Client: My target is a Roadblock/LAMTOR2 domain-containing protein from Candidatus Lokiarchaeota: MSLNESDAQELSAYLANITSNTELDALALVSREGMRLAFSAVPGYKINPDSLCAMGAVLLQSGEESVAKIGFNKLIEVVLRGKKSFMVISSAGRFFLIGASQVIQDLGKTVTVFRYYAGKIAEIYP

The starting design is a 73-residue minibinder: SRADKRRKAGAEADLYLHIFRELQAKKGTPEYKKKMKKFLEKLPEKYRKIIASEVGLDVKDPKAFKKYVKNIQ

Backbone model:
Amino acid sequence: MSLNESDAQELSAYLANITSNTELDALALVSREGMRLAFSAVPGYKINPDSLCAMGAVLLQSGEESVAKIGFNKLIEVVLRGKKSFMVISSAGRFFLIGASQVIQDLGKTVTVFRYYAGKIAEIYP
Amino acid sequence: SRADKRRKAGAEADLYLHIFRELQAKKGTPEYKKKMKKFLEKLPEKYRKIIASEVGLDVKDPKAFKKYVKNIQ
């Protein structure tokens, strides 16, 4: 993967916009192979960042394969919704985004914001 | 807010560090010198310490970083 300083500024701006428009415990930008490209979390976050990114890659790939096997439209996101917590994994071209929160009320806003910014990233980084 | 706490924790440092490492892997190619120098000259100040640490420079000495950038060959 070949990124330059301009890409870092642009991707960082998208991540900052996501941060300003959501309430998340953790946010990650990840390569399709599961390599962590950017990660932020609240202080004392217990989840290993590389493990979270690898889990996101597996879940996204599994979802993509599943919808393809049954003839559904191309997958855009996976949502893991628990009673009080969630994780959103959104396809973003050659990358994907992960957002995680222990405040379930934030899920709807997170999905909406991720769809917008994952779409913008996908346009530039197919 | 959680957004503020995450901002203070420094989300973007990983991205700049990954780019630095990719450029370092191209050391010795014709494009390395120009791309690395441009990258480091445009690097936001708040991320200079992580790059300095990666290459073993004294992070408390900003002149060490400037010398490193100047000597990119």

How does it sit on the target?

Consultant: It has no reliable predicted placement. All structures and outcomes we discuss are computed rather than measured. Each step mutates the working design, meaning the best binder so far, and is judged against it.

Client: Choose one label for lysine in place of Glu12, methionine in place of Asp14 and alanine in place of Lys26: beneficial, detrimental or neutral.

Consultant: Detrimental, by prediction. These mutations in the binder's first helix make it more positive, but neither version has a dependable placement, so contacts cannot explain the drop. The starting design stays.

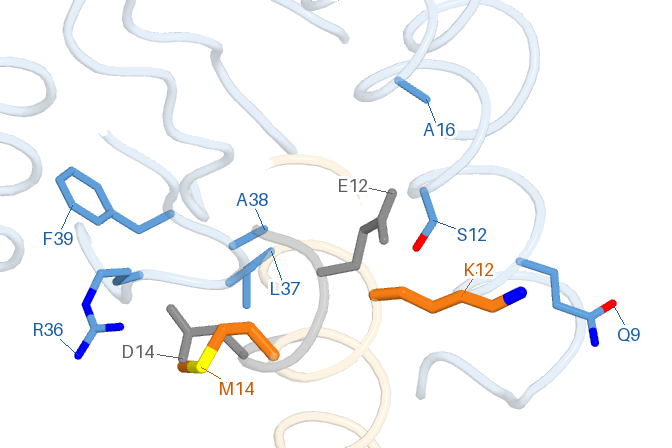
Methionine in place of Asp14 and lysine in place of Glu12, with old side chains gray, new ones orange, and target residues including Gln9, Ser12 and Phe39 blue. Each close-up shows one of several predicted models, with close polar atoms joined by dashes; a bond that most other predictions lack is treated as absent in the text.

Client: Is methionine in place of Tyr16 expected to keep, gain or lose binding?

Consultant: Likely to gain binding. The binder now has a defined placement, with Met16, on its first helix, against target Glu5 and Ala8. A flexible side chain may settle more easily in this sequence, though there are no earlier contacts to compare. Met16 is carried forward.

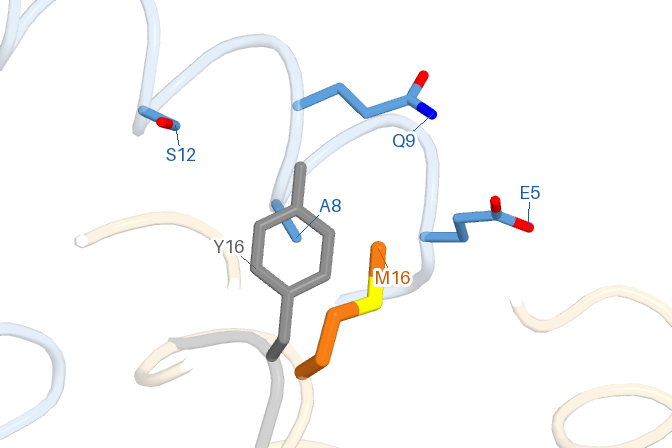
Methionine in place of Tyr16, with target Glu5, Ala8, Gln9 and Ser12.

Client: Does histidine in place of Arg2 leave binding intact?

Consultant: Yes, predicted binding is essentially untouched. Arg2, at the start of the first helix, forms salt bridges with target Glu23, Asp25 and Asp106, while histidine makes no lasting contact. Binder Arg6 also loses hydrogen bonds to target Thr19 and Ser40. These polar links apparently add little, perhaps because water competes for them. Arg2 stays.

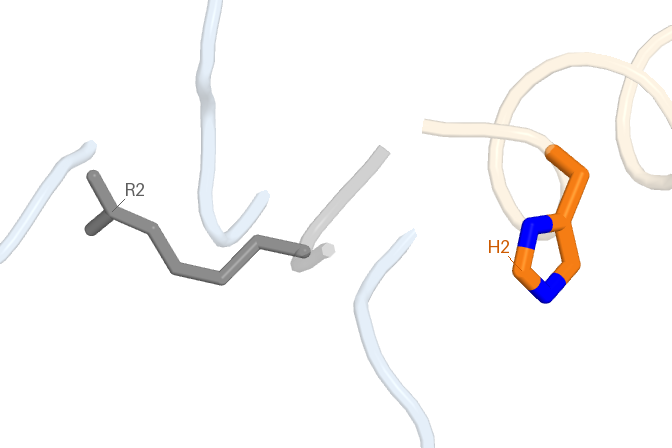
Histidine in place of Arg2, with the old binder overlaid on the new pose and no target residue near enough to draw.

Client: Which label fits phenylalanine in place of Arg7, asparagine in place of Asp14 and lysine in place of Leu15?

Consultant: Strongly detrimental in the predictions, and not adopted. Arg7 hydrogen-bonds to target Ser20, Asp14 to the backbone of target Phe39, and Leu15 nestles among target Ala8, Leu11, Ser12 and Leu37. The variant has no reliable placement. Putting lysine's charge into that greasy patch is a plausible cause, but the three effects cannot be separated.

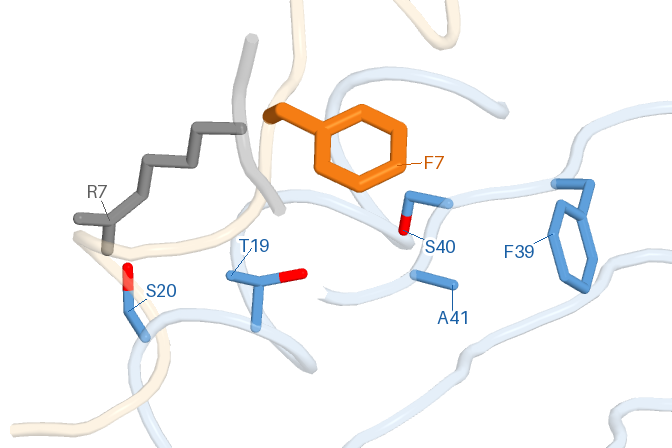
Phenylalanine in place of Arg7, overlaid on the earlier pose, with target Thr19, Ser20 and Ser40.

Client: Should leucine in place of Ala11 keep, gain or lose binding?

Consultant: Likely to gain binding, by a large margin. Ala11, on the first helix, only grazes target Ser12, Leu15 and Ala38. Leucine presses against all three and reaches target Phe39 and Ser40, probably filling a hydrophobic gap between the target's helix and strand. The binder shifts: its Lys8 gains target Ala13 and Ala16, its Glu12 gains target Ala8, and its Arg2 leaves target Glu23. Leu11 joins Met16 in the working design.

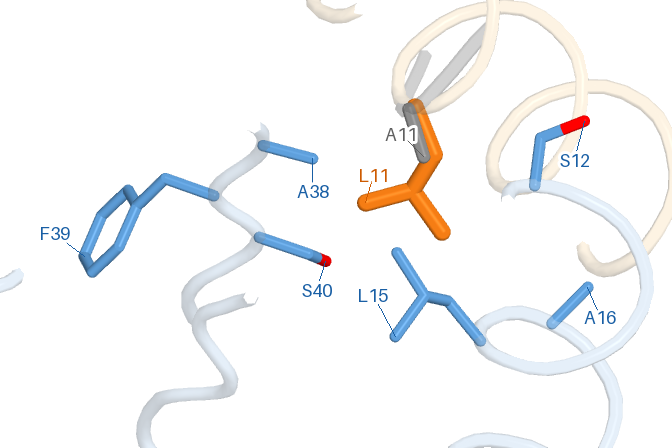
Leucine in place of Ala11, with target Ser12, Leu15, Ala38, Phe39 and Ser40.

Client: Does valine in place of Gly10 leave binding intact?

Consultant: No, it impairs predicted binding. Gly10 has no stable contact, and valine only brushes target Phe39. Meanwhile, binder Leu11 loses target Ser12 and binder Glu12 loses target Ala8, so the added bulk may disturb its neighbours in this setting. The working design is unchanged.

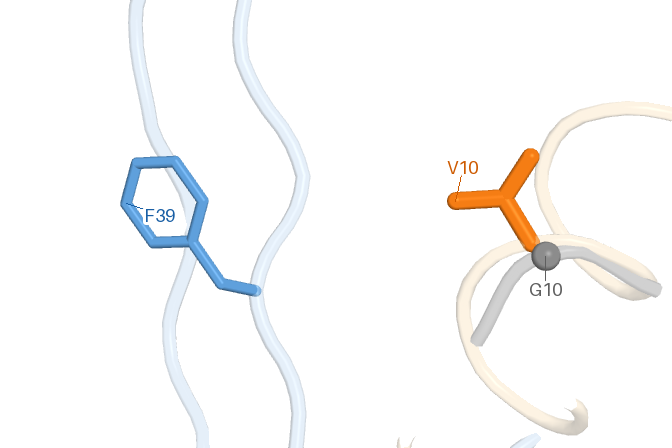
Valine in place of Gly10, with target Phe39.

Client: Choose a label for arginine in place of Lys8, serine in place of Asp14 and aspartate in place of Glu22.

Consultant: Severely detrimental, as modelled, so none is kept. Lys8 lies along target Ser12, Ala13 and Ala16, Asp14 holds the target's strand, and Glu22 skims the target's first residues. The variant finds no settled position. Serine may be too short for Asp14's hydrogen bond, though nothing isolates that mutation.

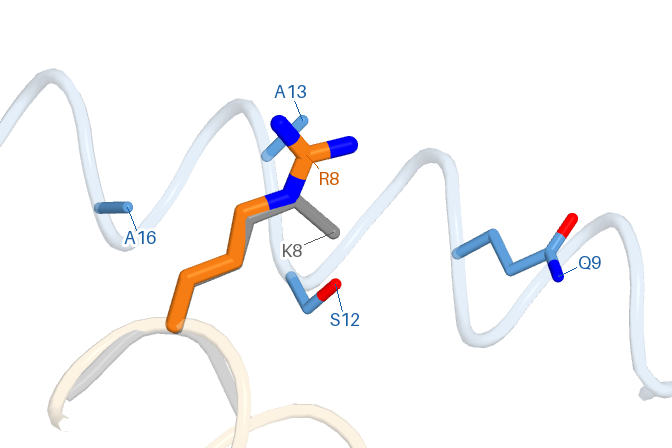
Arginine in place of Lys8, with target Gln9, Ser12, Ala13 and Ala16.

Client: Is aspartate in place of Glu12 expected to keep, gain or lose binding?

Consultant: Likely to lose binding, and heavily. Glu12 rests against Ala8, Gln9 and Ser12 on the target's helix, and with aspartate the whole placement becomes uncertain. The charge is the same, so the likelier causes are shorter reach or aspartate's weaker tendency to form a helix. Glu12 stays.

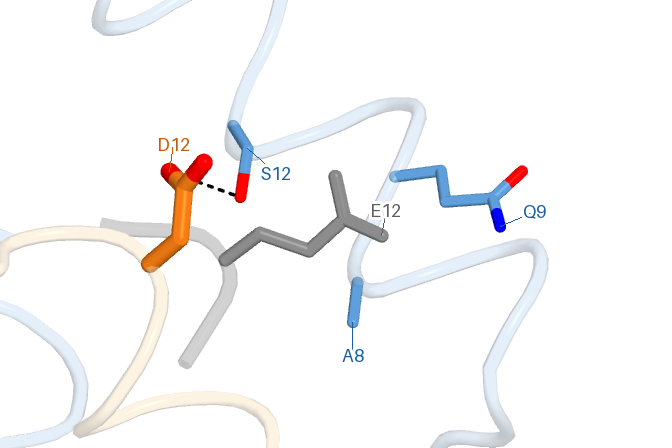
Aspartate in place of Glu12, with target Ala8, Gln9 and Ser12.

Client: Is binding intact with serine in place of Asp4, glycine in place of Leu15 and lysine in place of Pro44?

Consultant: No, predicted binding is badly impaired, so we keep none. Asp4 and the loop residue Pro44 hardly meet the target, whereas Leu15 sits among target Ala8, Leu11, Ser12, Leu37 and Ala38. No clear placement remains. Glycine removes that side chain and tends to loosen helices, making it the main suspect, though an unproven one.

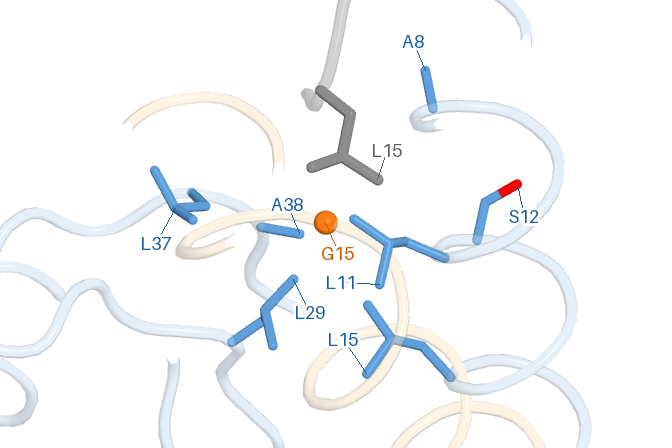
Glycine in place of Leu15, overlaid on the earlier pose, with target Ala8, Leu11, Leu37 and Ala38.

Client: How would you label glutamine in place of Asp14, proline in place of Glu22 and serine in place of Lys26?

Consultant: Predicted to be very detrimental, and set aside. Glu22 and Lys26 only graze the start of the target chain, yet the variant has no dependable fit. Proline may break the first helix, or glutamine may miss Asp14's bond to the backbone of target Phe39.

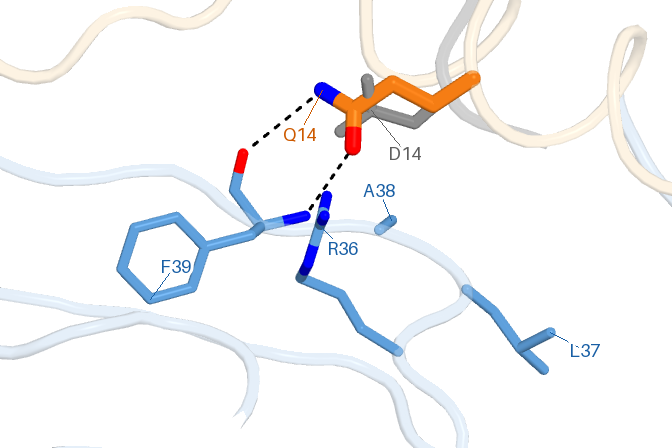
Glutamine in place of Asp14, with target Arg36, Leu37, Ala38 and Phe39.

Client: Would tyrosine in place of Arg7, serine in place of Lys8 and phenylalanine in place of Leu15 keep, gain or lose binding?

Consultant: Likely to lose a great deal. In the working design, Arg7 touches target Thr19 and hydrogen-bonds to target Ser40, while Lys8 lines the target's helix. The variant cannot be placed reliably. Losing those long, positive side chains could matter, as could crowding a ring into binder Leu15's space. None is carried forward.

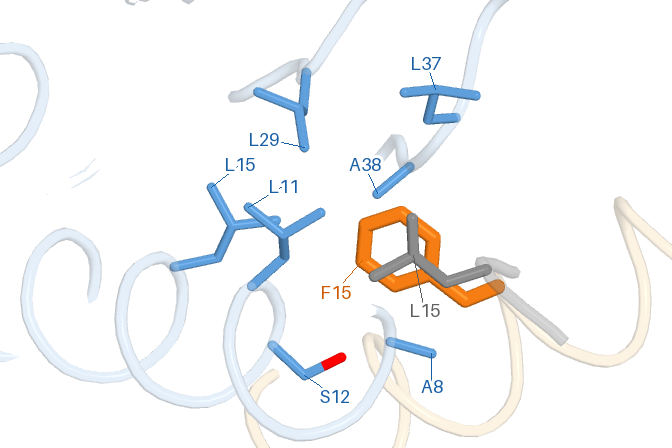
Phenylalanine in place of Leu15, with target Leu11, Leu15, Leu29 and Leu37.

Client: Do valine in place of Gly10, tyrosine in place of Met16 and glutamate in place of Lys34 leave binding intact?

Consultant: Yes, and they are predicted to improve it. Val10 lightly touches target Phe39 and Ser40, Tyr16 meets target Glu5 and Ala8 just as methionine does, and position 34, on the second helix, has no lasting contact either way. Binder Asp4 takes over target Thr19 from binder Arg7, which now reaches target Val42 and hydrogen-bonds to the backbone of target Leu24. Binder Lys8 loses target Ala13, and binder Leu11 loses target Ser12.

Valine alone fares worse than glycine, and tyrosine trails methionine in the starting sequence, so the surrounding sequence seems to matter. No single mutation can take the credit, and all three enter the working design.

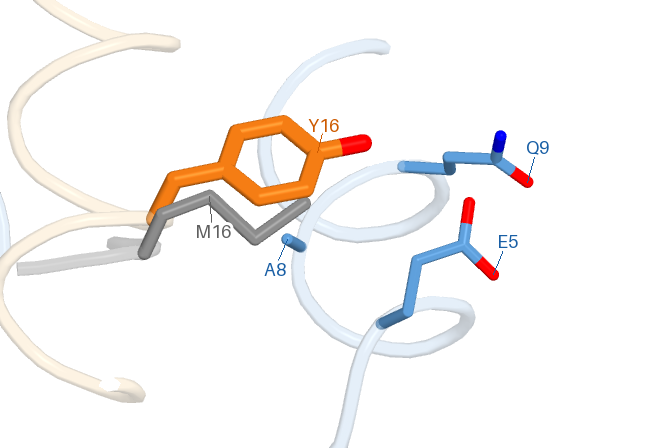
Tyrosine in place of Met16, with target Glu5, Ala8 and Gln9.

Client: Beneficial, detrimental or neutral: aspartate in place of Leu11?

Consultant: Detrimental, as computed. Leucine's packing against target Leu15, Ala38, Phe39 and Ser40 gives way to a hydrogen bond between the backbones of binder Asp11 and target Phe39. The binder shifts, and its Asp14 gains a salt bridge with target Arg36, while its Lys8 leaves target Ala16 and Thr19. New polar links apparently cannot repay the lost hydrophobic contact. Leu11 stays.

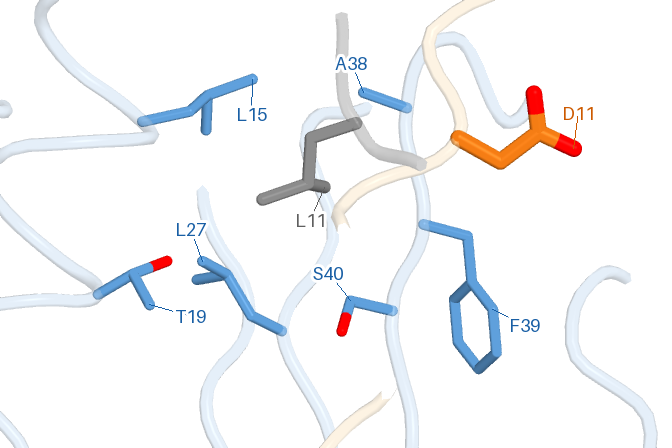
Aspartate in place of Leu11, with target Leu15, Ala38, Phe39 and Ser40.

Client: Should valine in place of Arg7, proline in place of Asp14 and isoleucine in place of Leu15 keep, gain or lose binding?

Consultant: Likely to lose binding sharply, so none is adopted. The variant has no trustworthy placement. Valine and proline side chains cannot make the hydrogen bonds that Arg7 and Asp14 form with the target's backbone. Proline may also kink the helix, and isoleucine's different branching may fit poorly beside target Leu11 and Leu37.

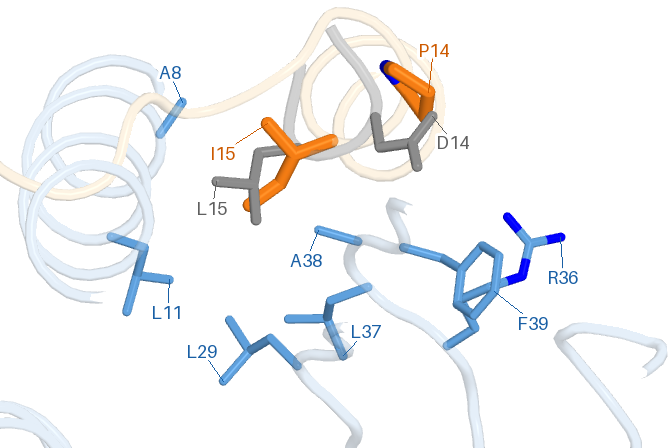
Isoleucine in place of Leu15 and proline in place of Asp14, overlaid on the earlier pose, with target Leu11, Leu37, Ala38 and Phe39.

Client: Is binding intact with isoleucine in place of Lys8, phenylalanine in place of Tyr16 and alanine in place of Ile19?

Consultant: No, modelled binding is greatly impaired. Ile8 still meets target Ala16 and Thr19 but lacks lysine's hydrogen bond to target Ser20. Phe16 trades target Glu5 for Gln9, and Ala19 keeps target Leu3 and Asn4 but falls short of Ala8. Binder Arg7, Lys26 and Lys42 also lose target Val42, Ser2 and Glu5, respectively. Several small losses may add up. The working design stands.

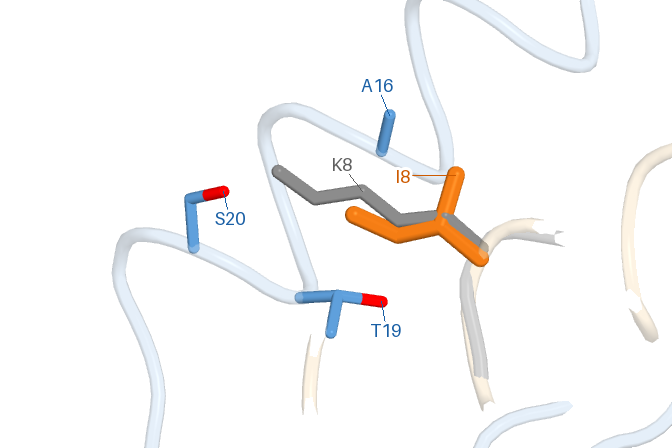
Isoleucine in place of Lys8, with target Ala16, Thr19 and Ser20.

Client: Choose a label for tyrosine in place of Arg7, tryptophan in place of Lys8 and serine in place of Glu12.

Consultant: Highly detrimental, by prediction, and not retained. Arg7 and Lys8 hydrogen-bond to target Leu24 and Ser20, and Glu12 leans on target Ser12, whereas the variant has no definite placement. Bulky rings may be poor substitutes for flexible, charged side chains, though shortening position 12 could also contribute.

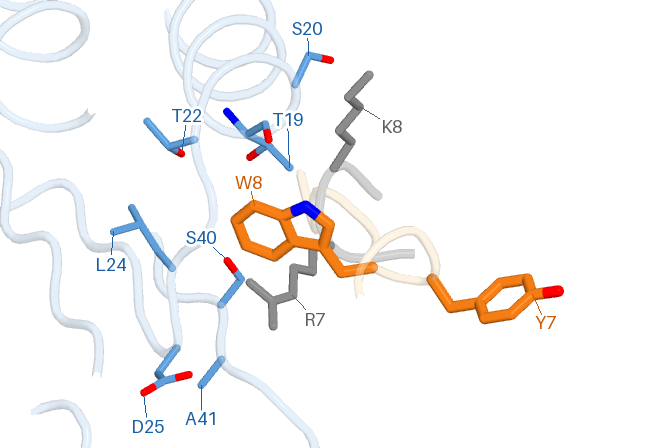
Tryptophan in place of Lys8 and tyrosine in place of Arg7, overlaid on the earlier pose, with target Thr19, Ser20, Leu24 and Ser40.

Client: Is serine in place of Leu11 expected to keep, gain or lose binding?

Consultant: Likely to lose binding, by a wide margin. Leucine spans target Leu15 and the strand around target Ala38, and with serine the binder has no secure placement. A small polar group probably leaves that gap unfilled, consistent with alanine and aspartate also trailing leucine. Leu11 stays.

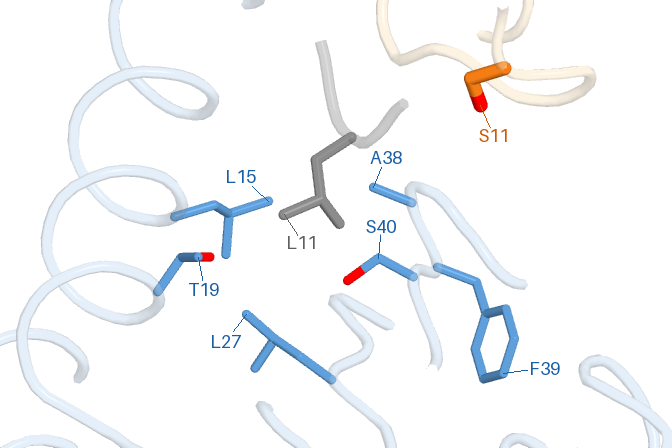
Serine in place of Leu11, overlaid on the earlier pose, with target Leu15, Ala38, Phe39 and Ser40.

Client: Which design is best overall?

Consultant: The one with valine in place of Gly10, leucine in place of Ala11 and glutamate in place of Lys34, with Tyr16 restored. It has a confidently modelled interface and far better predicted binding than the start: SRADKRRKAVLEADLYLHIFRELQAKKGTPEYKEKMKKFLEKLPEKYRKIIASEVGLDVKDPKAFKKYVKNIQ

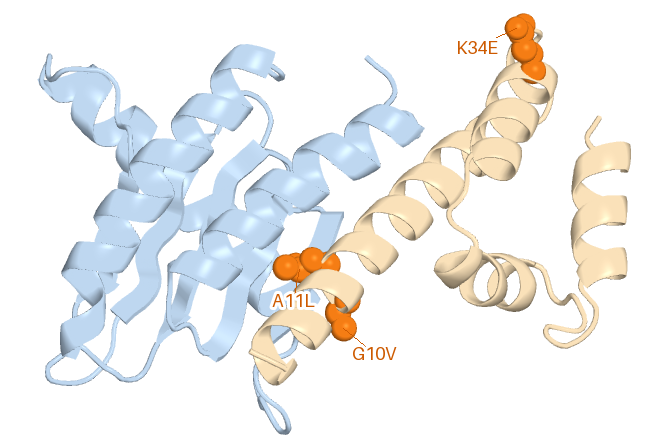
The final complex, with the target pale blue, the binder pale orange and side chains that differ from the start as orange spheres.

Client: What does this target want from a binder?

Consultant: The predictions favor one helix lying along the target's helix and neighbouring strand, with two leucines at its centre. Binder Leu11, against target Leu15 and Ala38, has the clearest support. Binder Leu15, against target Leu11 and Leu37, also looks important, though it is only ever changed alongside other residues.

Around them, the predictions favor glutamate over aspartate at binder position 12. Less certainly, they favor hydrogen-bonding side chains: binder Arg7 and Asp14 for the target's backbone, and binder Lys8 for target Ser20. Binder Tyr16 and Ile19 supply bulk near the start of the target's helix, where methionine also serves at position 16. They disfavor small or charged residues in the hydrophobic centre and, judging from combined mutations, rings at position 7 and proline within the binding helix.